# Designing a minibinder for a phage head-tail adapter protein

A tryptophan on a strand, with lysines and arginines around it, marks the binding site on our target, a phage head-tail adapter protein from Staphylococcus. The binder is a helical miniprotein of 86 residues. All structures here are modelled, and each effect on binding is a computed judgment of the interface, not a measurement.

Target sequence: MAYHFNNKIKIVERVSSGPMPDSYKEKLIAKPWSDIKTIRGNEFIGSGLTASEIPVRFIIRYREGITASQRIKWKDLDFYIESVQNDNGLNRTLTIYAKAYK

Starting binder sequence: SLEALMAGLPLEDREDLADILSQLELVRDILRDYQEHGASRKARRELADLIEQMIQDFQELNAKNPAPEIRGFIAELKEIKRQALQ

At the start, binder helix 2 meets target F5, W33, R61 and R63, while helix 3 rests against W33 and pairs with target K8 and K31. Each trial mutates the template, meaning the best binder so far.

## 1. What does S22->Y do?

This mutation is predicted to weaken binding, so the template keeps its serine. Binder S22, on helix 2, lies against target R61, and with tyrosine the binder cannot be placed reliably. The ring may be too large for the space beside the arginine.

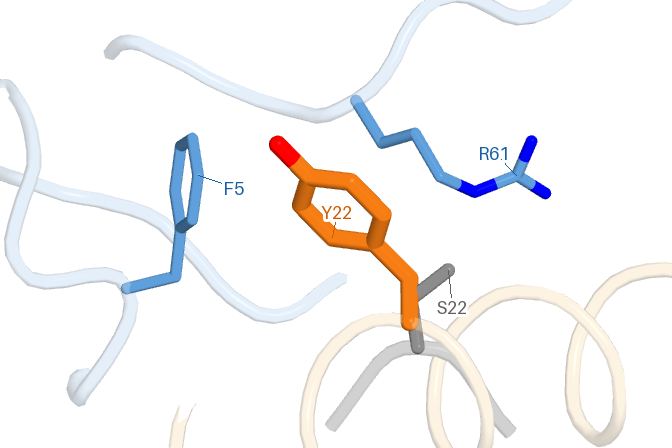
S22->Y near target F5 and R61, with the old side chain in gray, the new one in orange and target residues in blue. Dashes in these pictures mark polar contacts in a single prediction; a bond that most other predictions lack is treated as absent in the text.

## 2. How do E15->Q, Q23->N and L50->I fare together?

They are predicted to strengthen binding, and all three enter the template. On helix 2, binder Q15 gives up the glutamate's salt bridge to target R63 but still leans on it, and now also touches target E64 and hydrogen-bonds to its backbone. A neutral amide can donate that bond and may sit more comfortably beside an acid.

The other changes preserve their contacts. Binder N23 still hydrogen-bonds to target R61 and the F5 backbone, and both N23 and I50, on helix 3, touch target W33. The share of each mutation cannot be separated here.

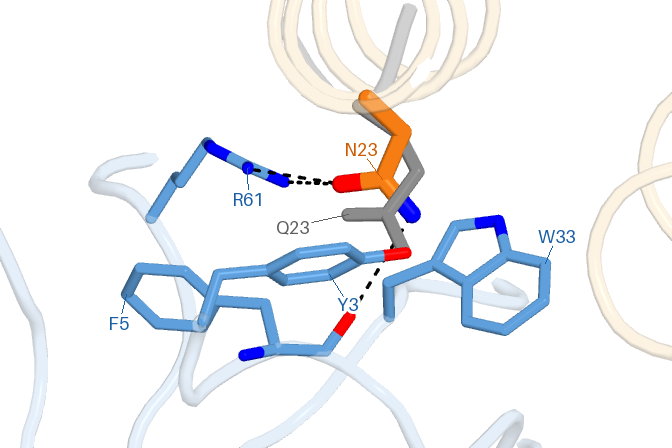
Q23->N with target Y3, F5, W33 and R61.

## 3. What follows from D57->Y?

It is predicted to destabilize the complex greatly and is dropped. Binder D57, on helix 3, forms a salt bridge with target K8 and a hydrogen bond with target W33. The variant has no dependable docked arrangement, plausibly because tyrosine removes the charge that suits the lysine while adding bulk.

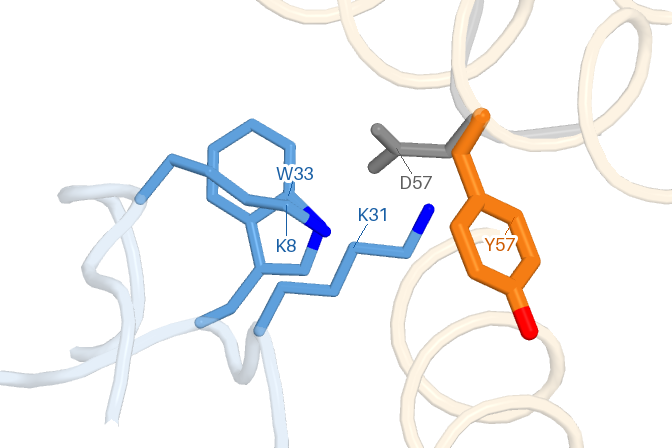
D57->Y laid onto the template's pose, with target K8, K31 and W33.

## 4. What happens with N23->S?

The variant is predicted to bind far more weakly, so asparagine stays. Binder N23 links three parts of the target: the F5 backbone, W33 and R61. With serine, the binder's placement is uncertain. Serine can hydrogen-bond too, but it is probably too short to span partners that both glutamine and asparagine reach.

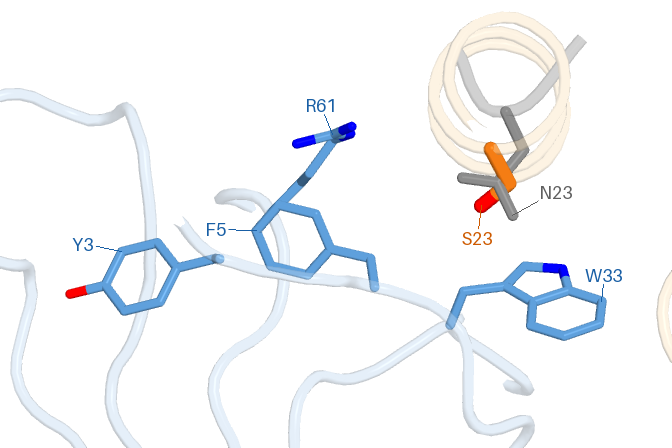
N23->S among target Y3, F5, W33 and R61.

## 5. How does D19->L affect the complex?

Leucine is predicted to diminish binding sharply and is not kept. Binder D19, on helix 2, touches target P32, hydrogen-bonds to the backbone of target W33 and forms a salt bridge with target R61. Leucine can make neither polar interaction, which likely explains why no clear binding mode emerges.

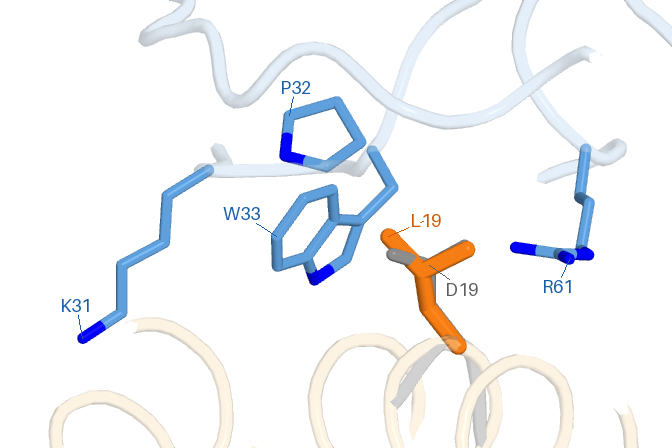
D19->L overlaid on the template's pose, with target K31, P32, W33 and R61.

## 6. What does L26->Q change?

It is predicted to boost binding and joins the template. Binder L26, on helix 2, only grazes target Y3 and R61. Glutamine settles against Y3 and adds a hydrogen bond to target N6, suggesting that its amide tip uses a polar partner that leucine cannot.

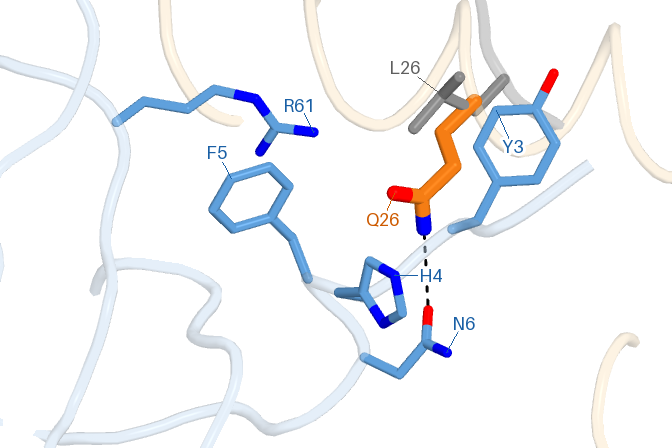
L26->Q with target Y3, H4, F5, N6 and R61.

## 7. What comes of Q53->D?

This change is predicted to weaken binding, and glutamine remains. On helix 3, either side chain rests on target W33, although the variant loses a contact elsewhere, between binder I30 and target Y3. A short, charged group may be a poorer neighbor for the aromatic ring, but the contacts do not settle the cause.

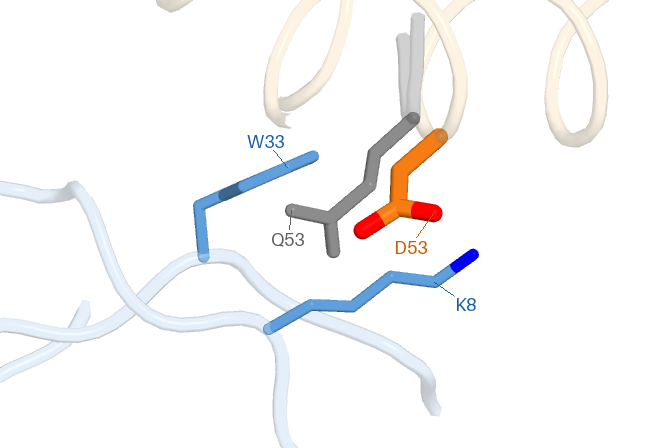
Q53->D beside target K8 and W33.

## 8. What do S22->T, Q26->M and M54->W do together?

The combination is predicted to destabilize the complex severely, and none of it is carried forward. In the template, binder S22 touches target R61, binder Q26 engages target Y3 and N6, and binder M54, on helix 3, lies against target W33. The variant yields no trustworthy placement. Branching at 22, loss of the amide at 26 or crowding at 54 could each contribute.

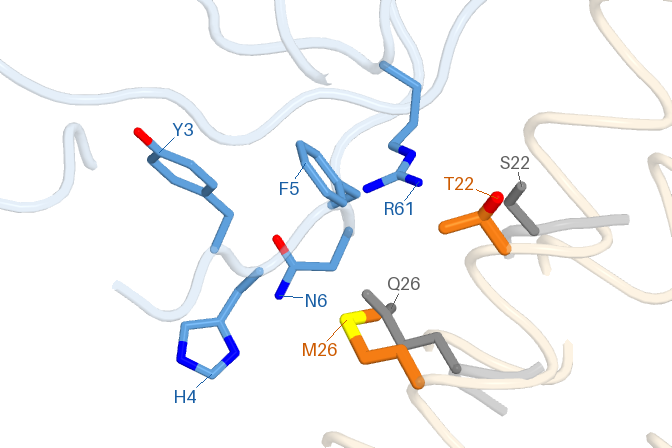
Q26->M and S22->T with target Y3, H4, F5, N6 and R61.

## 9. How does E12->D fare?

Predicted binding is about the same, and the template is unchanged. Binder E12, on helix 2, only brushes target L28, I29 and R63, and aspartate brushes R63 alone, so the position looks peripheral. The contact between binder I30 and target Y3 disappears here too, which suggests it matters little.

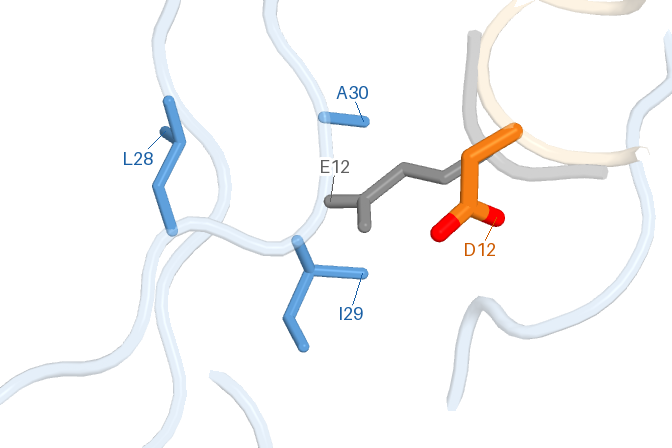
E12->D near target L28, I29 and A30.

## 10. What is the effect of D16->L?

It is predicted to weaken binding greatly, so aspartate stays. Binder D16, on helix 2, forms a salt bridge with R63 in a target loop. With leucine, the model cannot dock the binder with confidence. The likely cost is replacing the arginine's charged partner with a hydrocarbon.

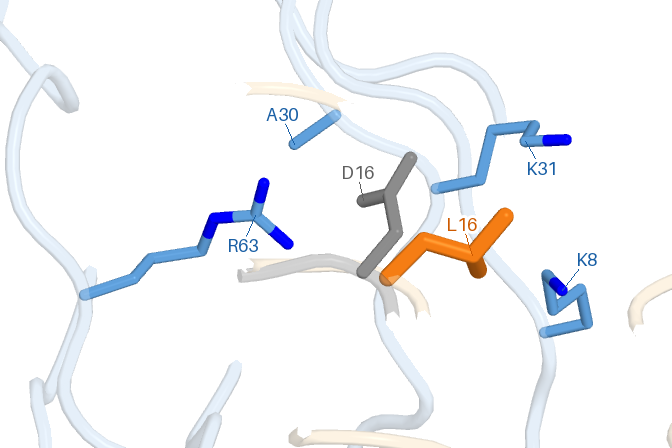
D16->L laid onto the template's pose, with target K8, A30, K31 and R63.

## 11. What follows from N23->E, Q26->M and I30->V?

This variant is predicted to bind much more weakly and is set aside. All three positions are on helix 2. In the template, binder N23 touches target W33 and hydrogen-bonds to target R61, binder Q26 bonds to target N6, and both Q26 and I30 lean on target Y3.

The variant's arrangement is too uncertain to read new contacts from. It shares Q26->M with trial 8, which casts suspicion on losing that amide, but neither trial isolates the change.

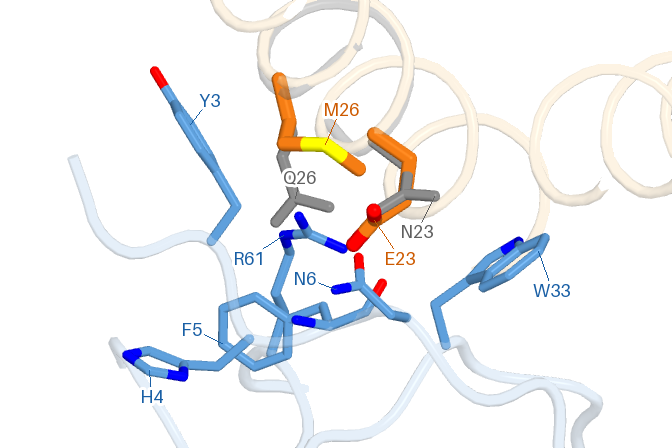
N23->E and Q26->M overlaid on the template's pose, with target Y3, H4, F5, N6, W33 and R61.

## 12. What does I50->T do?

Threonine is predicted to diminish binding, so isoleucine is retained. Binder I50 fits against target N6 and W33. Threonine keeps only the W33 contact, and binder Q26 loses its hydrogen bond to N6. A larger nonpolar side chain at 50 may therefore help seat both helices around that asparagine.

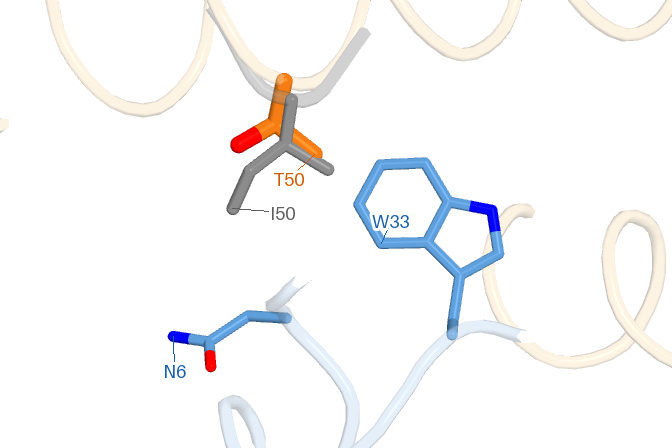
I50->T beside target N6 and W33.

## 13. What happens with M54->R?

It is predicted to destabilize the complex greatly and is discarded. Binder M54 offers target W33 a flexible, nonpolar surface, and with arginine no reliable complex is modelled. Arginine can stack on tryptophan in other settings, but here its charge is probably hard to accommodate at a site already rich in positive residues.

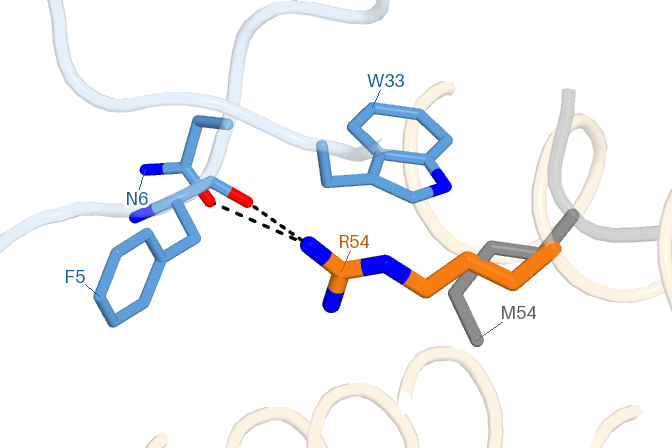
M54->R with target F5, N6 and W33.

## 14. How does Q15->A affect the complex?

The alanine variant is predicted to bind more weakly, so glutamine stays. Binder Q15 lies along target R63 and E64 and hydrogen-bonds to the E64 backbone, whereas alanine hardly reaches R63. This single change supports a role for the glutamine's hold on the loop, though it does not show that Q15 caused the gain in trial 2.

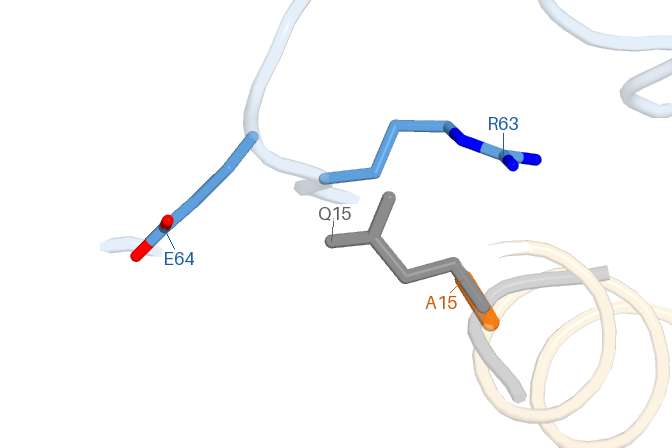
Q15->A beside target R63 and E64.

## 15. What comes of D16->E?

It is predicted to leave binding essentially unchanged, and the template keeps D16. Glutamate preserves the salt bridge to target R63 and adds one to target K8. The contacts do not explain why the extra pairing brings no gain. Set beside D16->L, the result suggests that charge matters more here than exact length.

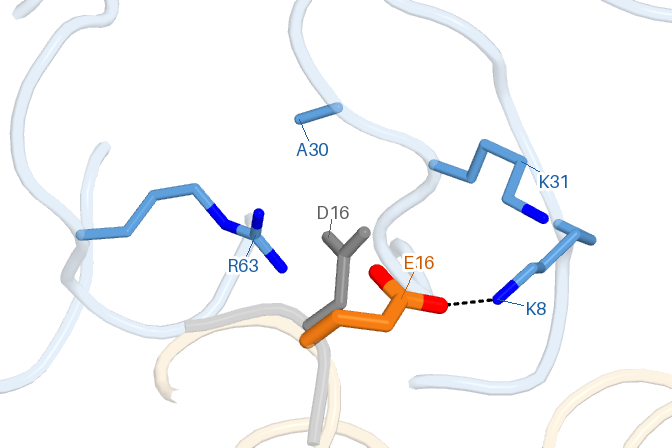
D16->E with target K8, A30, K31 and R63.

## 16. What is the effect of I20->E?

It is predicted to strengthen binding greatly, and the variant becomes the template. Binder I20, on helix 2, has no lasting contact with the target. Glutamate forms a salt bridge with target K8 and a hydrogen bond with target W33, so an acid appears well placed to serve both the lysine's amine and the tryptophan's ring NH.

Elsewhere, binder D16 gains a hydrogen bond to the backbone of target K31. Binder D57 loses its bond to target W33, and binder I30 its contact with target Y3, but the gains seem to outweigh these losses.

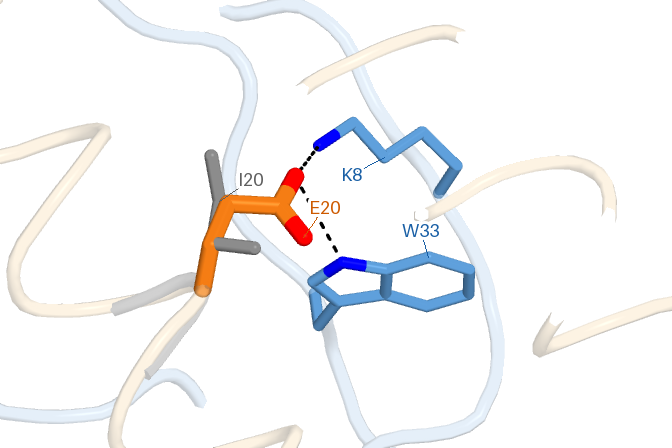
I20->E with target K8 and W33.

## 17. How do D16->Y, D19->G and E20->F fare together?

They are predicted to diminish binding drastically, and the template stands. The three binder acids pair with target R63, R61 and K8, respectively, and also hydrogen-bond to target K31 or W33. Without them, the binder finds no convincing position. Lost charge is a likely cause, consistent with trials 5 and 10, although two bulky rings and a helix-loosening glycine could add to it.

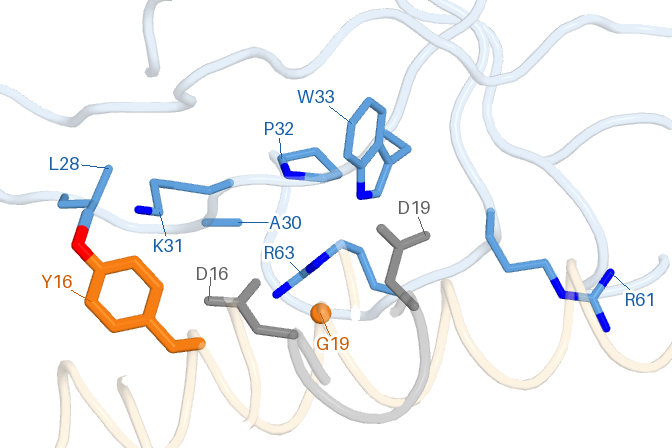
D16->Y and D19->G with target L28, A30, K31, P32, W33, R61 and R63.

## What this target wants from a binder

The best design overall comes from trial 16. It carries E15->Q, I20->E, Q23->N, L26->Q and L50->I, and is predicted to bind far more tightly than the start.

Final binder sequence: SLEALMAGLPLEDRQDLADELSNLEQVRDILRDYQEHGASRKARRELADIIEQMIQDFQELNAKNPAPEIRGFIAELKEIKRQALQ

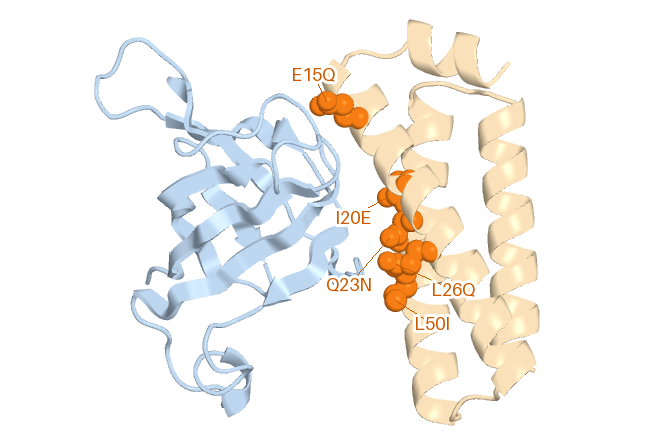
The whole final complex, with the target in pale blue, the binder in pale orange and side chains that differ from the start as orange spheres.

The predictions favor acids facing the target's positive charges. On helix 2, binder D16, D19 and E20 pair with target R63, R61 and K8, and either acid serves at 16. On helix 3, binder D57 also pairs with target K8, while binder E60, which no trial changes, pairs with target K31.

They also favor amides where the target offers hydrogen bonds: binder Q15 at the target E64 backbone, binder N23 at target R61, and binder Q26 at target N6 and the F5 backbone. Against target W33, helix 3 does best with uncharged side chains, namely nonpolar I50 and M54 alongside Q53.

The predictions argue against replacing the acids at binder positions 16, 19 and 57 with nonpolar or aromatic residues, shrinking 15, 23 or 50 to alanine, serine or threonine respectively, putting a large ring at 22, or introducing aspartate at 53 or arginine at 54.